# Designing a minibinder for TATA-box-binding protein

The target is TATA-box-binding protein from the archaeal order Methanomicrobiales, a protein that recognizes promoter DNA. The site is a face of β-strands with neighboring loops, and the binder is a helical protein of 82 residues.

Target sequence: MRKLEIVNVVATGTLTESLDLEKLHQNLPGTVKSTSHWLKYRLPENNKYIAFYKSGKFLLTGKDVLDKQDELCARILDILRKADVAYTLDHLTINNIVCKTSVKLNKSLDVIIEQADPKKGSYEPEQFPGLIYKDWGVSFLLFSSGSVIITGAKKIEESQNGFNNFVQFLSKI

Starting binder: GDRDFRELIREMLEEARDLARRGAYDEAVEVLYGIAAEMDDPGEDSPEFSEFFEAVLAFHALGDFELLQEVVENLYDYFSDQ

Structure prediction before any mutation:
């Protein structure tokens, strides 16, 4: 069984109300204003990036997000409570798990795309050198080197299942 | 409203472009994730954004940062009404 390498995980926390970014900026040293609409912050203990949005959302990224969701959310809520701008998380959503792996190609990308359902696959090398294939709830970006990037999964099982099916698809060409 | 949302997205794309130009590729990608997070359904709301974004994610994962920057530039240009 081939393991996928998780490259990144992206999650969005949704607070129960919008954020007063000016108050947060005044009360939390180290925030950096990019525009009037969001603040950038790095956790002092590990330099992890957090973005705070006026909409009441915050962004978490990193490979560790899958394993440390509750810990990270608790840490962010503590920060926001101490800054007196928010107190309650409504929910956290895993938006995207990005994985990479490789396959051995016996055919060119042009041959592969000819055999793909045109509703699921595209290959426009003048715009993007990879073949894009969408099925099983994920997106595959296949390059002529055999590199494969898998995006769009919200659970790692979706990435693994999708990859197993993708390998079978390629084997039938 | 919708005008404020479009202004937010344009400002975020400008930031992502500026970050990529300075070689701050991780930060540029983080801004693009933020754009996706502000959409209810990115694939339906803007199929073009989603296609550019998938390309950025791929180049970032592969370490092809010159190509990443090129895609970010194109994404910014697409959303800049000329």
């Amino acid at each position: 069984m081939r393991k996928l390498e998780i490259v990144n995980v992206v999650a969005t926390g949704t607070l129960t109300e919008s954020l007063d970014l000016e108050k947060l900026h005044q009360n939390l040293p180290g925030t950096v204003k990019s525009t009037s609409h969001w603040l950038k912050y790095r956790l002092p203990e590990n330099n992890k990036y957090i973005a705070f949005y006026k909409s009441g959302k915050f962004l978490l990224t990193g490979k560790d997000v899958l394993d440390k969701q509750d810990e990270l959310c608790a840490r962010i809520l503590d920060i926001l409570r101490k800054a007196d701008v928010a107190y309650t998380l409504d929910h956290l959503t895993i938006n995207n798990i990005v994985c990479k792996t490789s396959v051995k190609l016996n055919k060119s990308l042009d041959v592969i795309i000819e055999q793909a359902d045109p509703k699921k696959g595209s290959y426009e090398p003048e715009q993007f050198p990879g073949l894009i294939y969408k099925d099983w709830g994920v997106s595959f970006l296949l390059f002529s080197s055999g590199s494969v990037i898998i995006t769009g999964a919200k659970k790692i099982e979706e990435s693994q299942n999708g990859f197993n099916n993708f390998v079978q698809f390629l084997s039938k060409i | 409203g919708d005008r404020d949302f479009r202004e937010l997205i344009r400002e975020m794309l400008e930031e992502a472009r500026d970050l990529a130009r300075r070689g701050a590729y991780d930060e540029a990608v983080e801004v693009l994730y933020g754009i996706a997070a502000e959409m209810d359904d990115p694939g339906e709301d803007s199929p073009e954004f989603s296609e550019f974004f998938e390309a950025v994610l791929a180049f970032h994962a592969l370490g092809d940062f010159e190509l990443l920057q090129e895609v970010v530039e194109n994404l910014y240009d697409y959303f800049s009404d000329q």

All structures and binding outcomes here are computed predictions, not measurements. Each design mutates the working design, the best binder so far, and is compared with it.

## Design 1: Tyr33Asn

Q: True or false: Tyr33Asn and the working design are predicted to bind about equally?

A: False; the variant is predicted to bind better. In helix 2, Tyr33 lies against target Val10 and Leu59, while the smaller Asn keeps only Val10. The lost contact does not explain the gain, though the ring may be too bulky here. Asn33 carries forward.

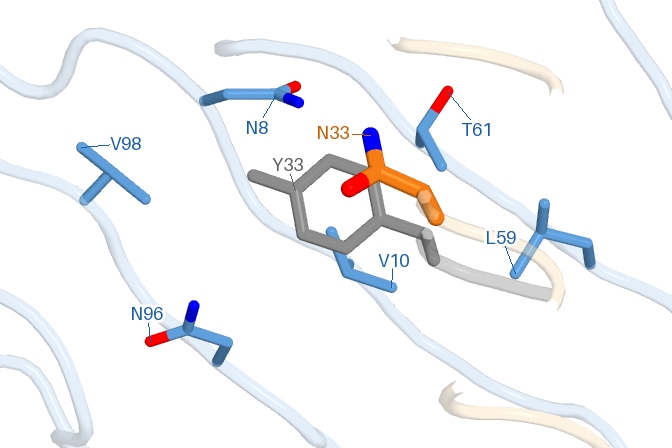
Tyr33Asn near target Val10 and Leu59, with the old side chain gray, the new one orange and target residues blue. Here and below, any dashes link polar atoms that lie close in one sampled model; the text follows the consensus of the predictions, so the two can differ.

## Design 2: Glu30Phe

Q: Is it true that Glu30Phe leaves predicted binding unaffected?

A: No, it rises. Glu30, in helix 2, forms a salt bridge with target Arg42 and touches Tyr49. Phe gives up the bridge but nestles among target Trp38, Tyr49, Ile50, Ala51, Leu59 and Thr61. Covering this largely nonpolar patch probably outweighs the lost charge pair. Phe30 is kept.

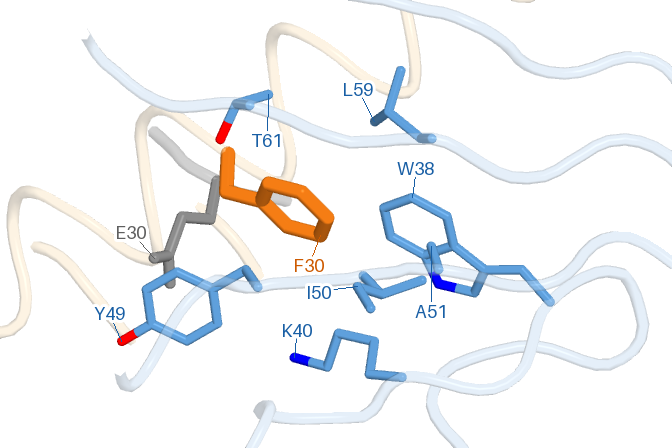
Glu30Phe with target Trp38, Tyr49, Ile50, Ala51, Leu59 and Thr61.

## Design 3: His60Trp

Q: Does His60Trp gain or lose predicted affinity?

A: It loses a great deal. His60, in helix 3, has no lasting target contact, and with Trp the complex cannot be modeled with confidence, so contacts cannot explain the drop. The working design stands.

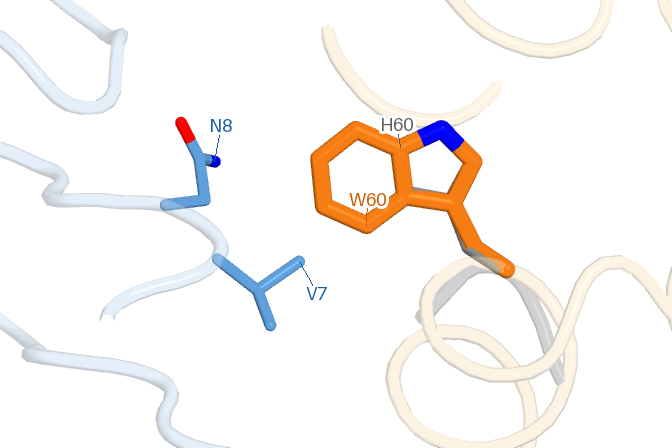
His60Trp near target Val7 and Asn8.

## Design 4: Ala55Gln/Asn74Arg

Q: Is Ala55Gln/Asn74Arg expected to bind more weakly than the working design, or more strongly?

A: More strongly, most likely. In helix 3, Gln55 touches target Phe128 as Ala did. In helix 4, Arg74 hydrogen-bonds to the backbone of target Gln127, where Asn made no steady contact. The longer side chain may help hold that loop, but neither mutation is tested alone. Both carry forward.

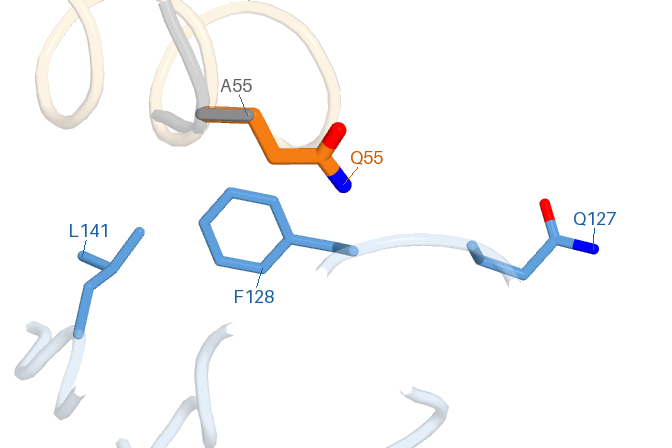
Ala55Gln with target Gln127, Phe128 and Leu141.

## Design 5: Leu57Ile

Q: Is Leu57Ile predicted to harm or help the complex?

A: Neither; it is roughly neutral. This helix 3 side chain shifts from target Thr151 to Val98, and binder Ala61 loses target Val7. One nonpolar contact seems as useful as the other. Leu57 stays.

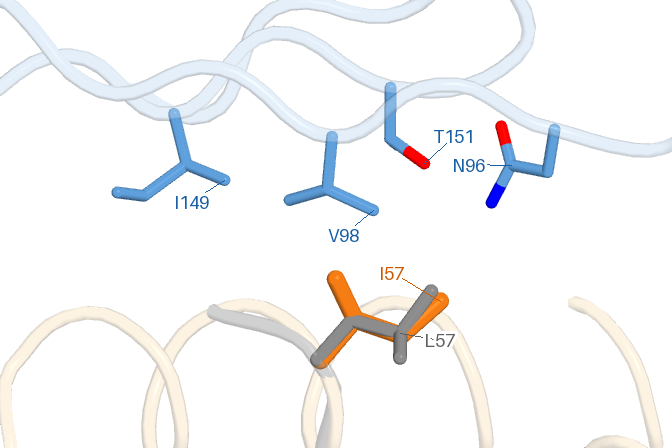
Leu57Ile with target Val98 and Thr151.

## Design 6: Leu8Glu/Glu15Asn/Asp26Gly

Q: True or false: Leu8Glu/Glu15Asn/Asp26Gly matches the working design in predicted binding?

A: False; it is predicted to bind far worse. In helix 1, Glu8 still touches target His37, as Leu did, but Asn15 replaces Glu's salt bridge to target Lys40 with a hydrogen bond and loses target Ser34. In helix 2, Gly26 gives up Asp's contact with target Tyr49, and glycine can destabilize helices. Any of these could contribute, and none is kept.

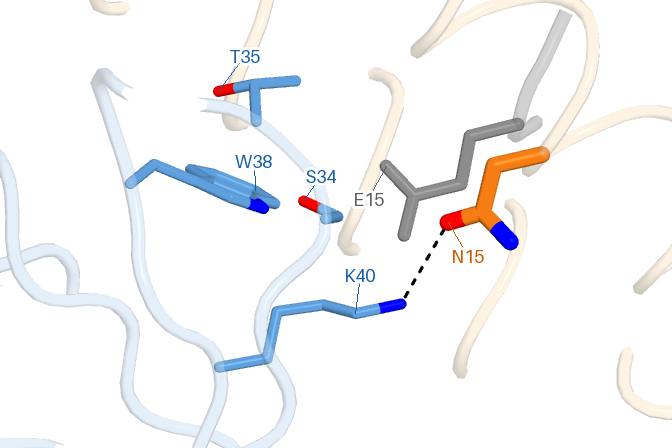
Glu15Asn with target Ser34 and Lys40.

## Design 7: Phe30Tyr/Ala61Ile

Q: Would Phe30Tyr/Ala61Ile leave predicted binding unaffected?

A: No, it drops sharply. Tyr30 keeps most of Phe's contacts, losing target Ile50 and adding a hydrogen bond to the backbone of target Ala51. In helix 3, Ile61 still touches target Val7 and Ile149 but loses Ala's backbone hydrogen bond to target Lys100. Binder Glu27 also loses its salt bridge to target Lys40. Extra bulk at either position may shift the fit. Both mutations are dropped.

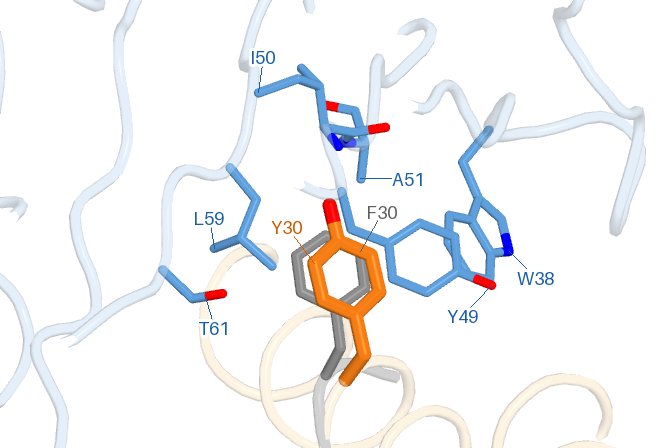
Phe30Tyr with target Trp38, Tyr49, Ile50 and Ala51.

## Design 8: Ala37Ile/Glu38Asp/Phe59Leu

Q: Does Ala37Ile/Glu38Asp/Phe59Leu gain or lose affinity in the model?

A: It gains predicted affinity. In helix 2, Ile37 rests on target Thr12 and Asn95, which Ala only grazes, and Asp38 trades Glu's contact with target Tyr53 for a hydrogen bond to His37. In helix 3, Leu59 keeps target Phe128 but releases Pro129, which binder Leu67 now touches. Better filling of space is plausible, though the credit cannot be divided. All three carry forward.

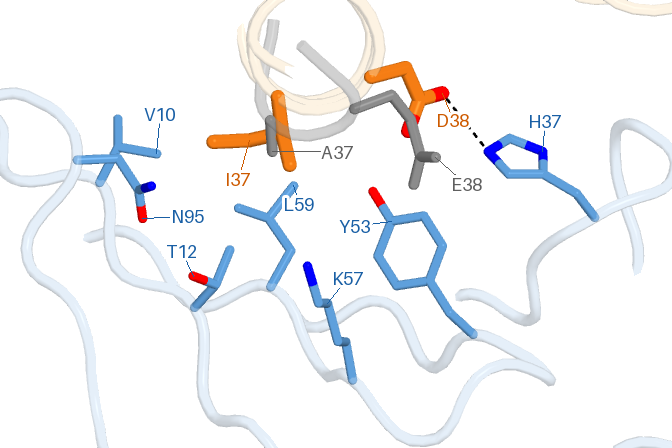
Ala37Ile and Glu38Asp with target Thr12, His37, Tyr53 and Asn95.

## Design 9: Glu15Asp/Gly63Lys

Q: Is Glu15Asp/Gly63Lys predicted to bind more weakly or more strongly?

A: Probably neither. Asp15 preserves the salt bridge to target Lys40 and adds a hydrogen bond to target Ser34. Binder position 63, in a loop, stays clear of the target with either residue. Neither mutation is kept.

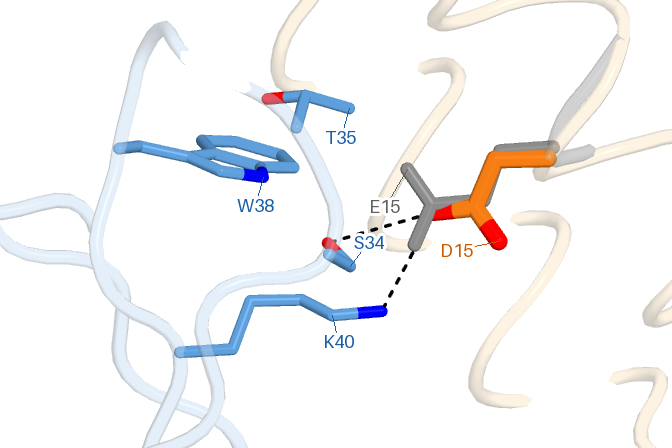
Glu15Asp with target Ser34 and Lys40.

## Design 10: Ala24Glu/Ser50Thr

Q: Is Ala24Glu/Ser50Thr harmful or helpful to predicted binding?

A: Roughly neutral. Binder loop position 24 makes no steady contact before or after, and Thr50 in helix 3 only brushes target Lys134, where Ser had no lasting contact. Both seem too peripheral to matter, and the working design stands.

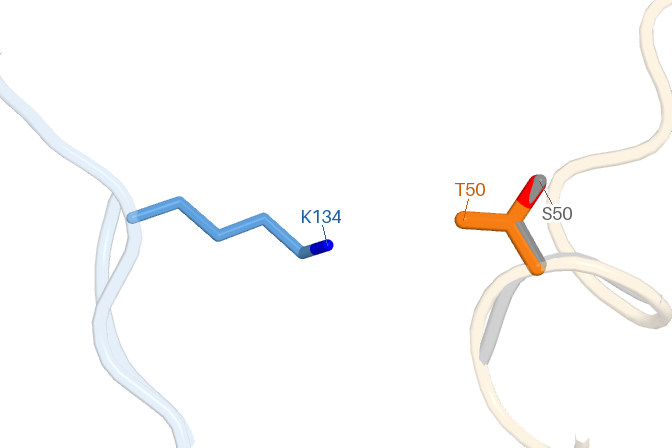
Ser50Thr near target Lys134.

## Design 11: Ala16Met/His60Trp

Q: True or false: Ala16Met/His60Trp is expected to bind about as well as the working design?

A: True. Position 16, in helix 1, stays off the target. Unlike His, Trp60 lies against target Val7 and Asn8, while binder Asp26 and Leu57 lose their contacts with target Tyr49 and Thr151, respectively. Trp60 is thus tolerated here, unlike in design 3, perhaps because of Met16 or the intervening mutations. Neither mutation carries forward.

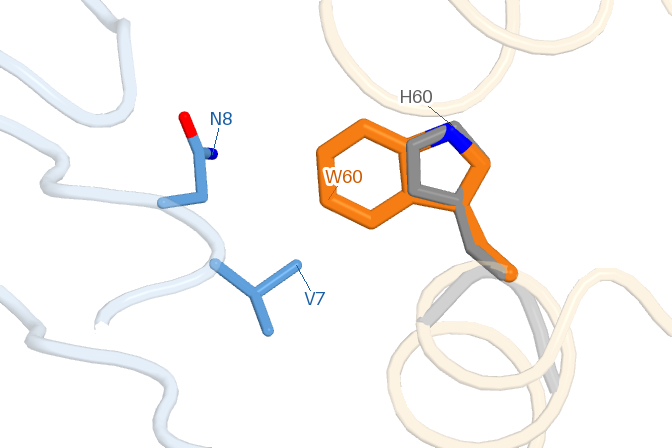
His60Trp with target Val7 and Asn8.

## Design 12: Asp26Asn/Glu54Met

Q: Is it true that Asp26Asn/Glu54Met leaves modeled binding unaffected?

A: Yes, essentially. Asn26 loosens the contact with target Tyr49. In helix 3, Met54 exchanges Glu's salt bridge to target Lys134 and hydrogen bond to Ser139 for packing against target Lys134 and Leu141. Nonpolar contact may compensate for the polar bonds. The working design stands.

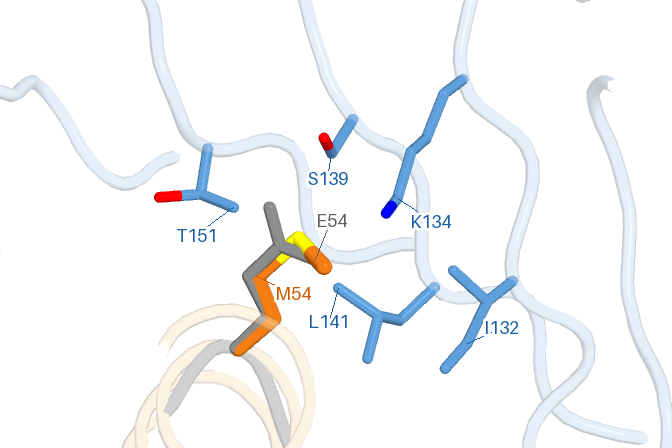
Glu54Met with target Lys134, Ser139 and Leu141.

## Design 13: Phe49Val

Q: Does Phe49Val gain or lose predicted affinity?

A: Neither. This helix 3 position has no steady target contact with either side chain. Binder Glu51 and Glu54 pick up target Ile132 and Leu141, respectively, to no evident benefit. Phe49 stays.

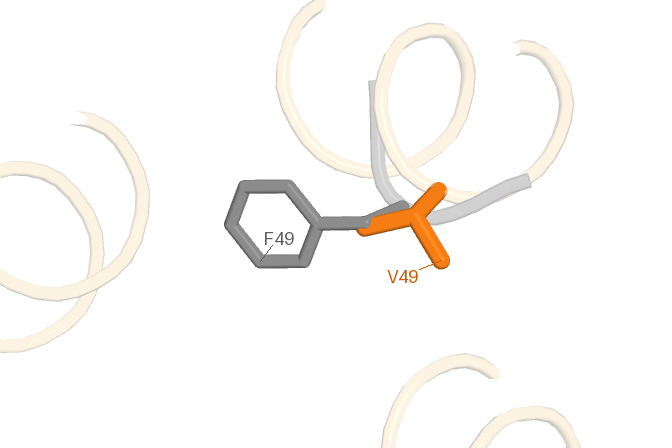
Phe49Val, with no target residue close enough to draw.

## Design 14: Glu15Asp

Q: Is Glu15Asp alone expected to bind more weakly or more strongly?

A: About equally. As in design 9, Asp keeps the salt bridge to target Lys40 and adds a hydrogen bond to target Ser34. Either acid appears able to serve the lysine. Glu15 stays.

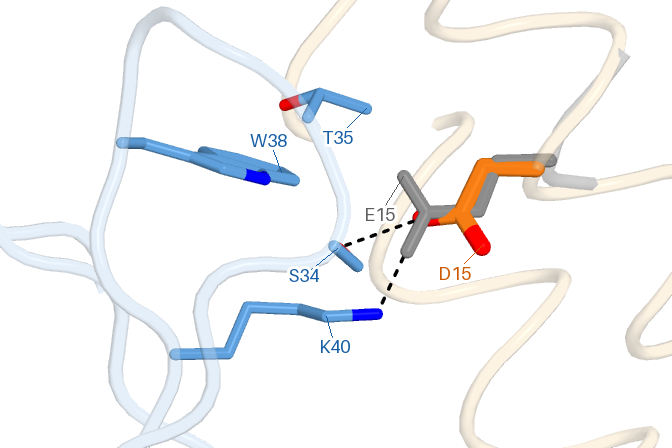
Glu15Asp with target Ser34 and Lys40.

## Design 15: Val29Leu

Q: Is Val29Leu predicted to be harmful or helpful?

A: Neither. In helix 2, Val29 has no steady target contact, and the longer Leu just reaches target Asn8, probably too lightly to matter. Binder Leu57 gains target Val98. Val29 stays.

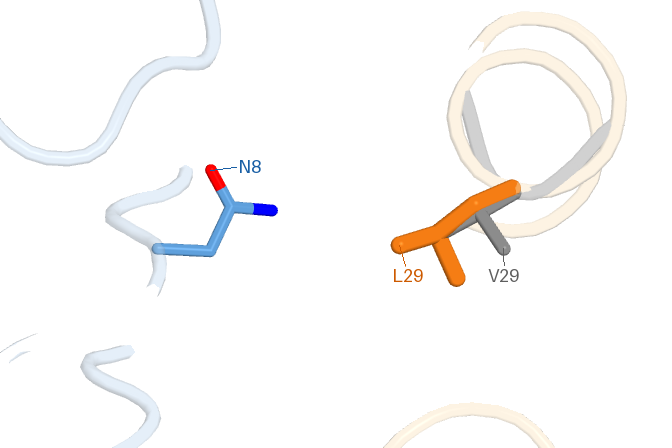
Val29Leu near target Asn8.

## Design 16: Leu19Gly/Val29Leu/Phe52Leu

Q: True or false: Leu19Gly/Val29Leu/Phe52Leu is predicted to bind about as well as the working design?

A: True. Gly19, in helix 1, gives up only a glancing contact with target Lys40, and Leu29 again grazes target Asn8. Position 52, in helix 3, remains off the target. The interface changes little, and none is kept.

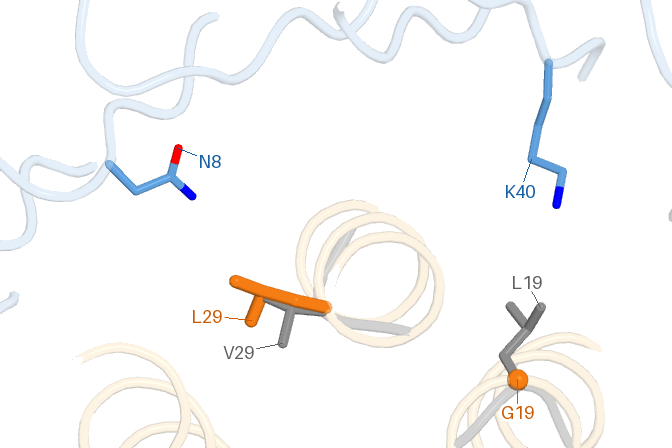
Val29Leu and Leu19Gly near target Asn8 and Lys40.

## Design 17: Glu11Lys/Leu67Trp

Q: Would Glu11Lys/Leu67Trp leave predicted binding unaffected?

A: Yes, essentially. Position 11, in helix 1, only skims target Thr35 with either charge. In helix 4, Trp67 spreads across target Gln127, Phe128 and Pro129, where Leu touches only Pro129. The contacts do not explain why wider coverage brings no gain. The working design stands.

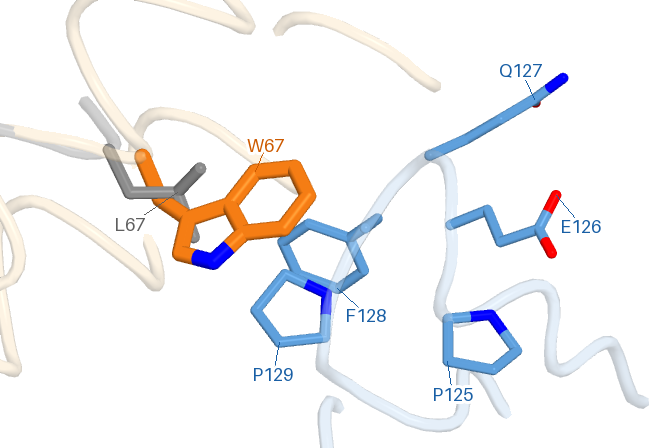
Leu67Trp with target Gln127, Phe128 and Pro129.

## The final design

The best binder is design 8, carrying Glu30Phe/Tyr33Asn/Ala37Ile/Glu38Asp/Ala55Gln/Phe59Leu/Asn74Arg. It is predicted to bind far better than the start, with a confidently modeled interface.

Final binder: GDRDFRELIREMLEEARDLARRGAYDEAVFVLNGIAIDMDDPGEDSPEFSEFFEQVLALHALGDFELLQEVVERLYDYFSDQ

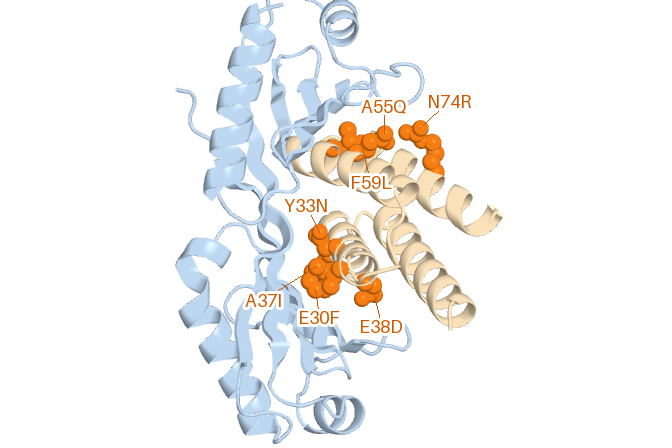
The final complex, with the target pale blue, the binder pale orange and side chains that differ from the start as orange spheres.

## What this target wants

On helix 2, the predictions favor Phe at binder position 30, covering the patch around target Trp38, Tyr49 and Leu59, and the compact Asn over Tyr at 33. Binder Ile37 and Asp38 are favored as a group with Leu59. Binder Gln55 and Arg74 are favored as a pair, beside the target's Gln127–Pro129 loop.

Binder Ala58, Ala61 and Leu62 supply nonpolar contact across target Leu141, Phe143 and Ile149, although positions 58 and 62 are untested. Either acid suits binder position 15 opposite target Lys40, Leu or Ile suits 57, and 54 tolerates Met, at least alongside Asn26.

The predictions argue against Phe30Tyr/Ala61Ile and Leu8Glu/Glu15Asn/Asp26Gly as combinations, and Trp at binder position 60 is a risk without a demonstrated benefit. Mutations at the fringe of the interface mostly leave predicted binding unchanged, and extra contacts alone do not guarantee a gain.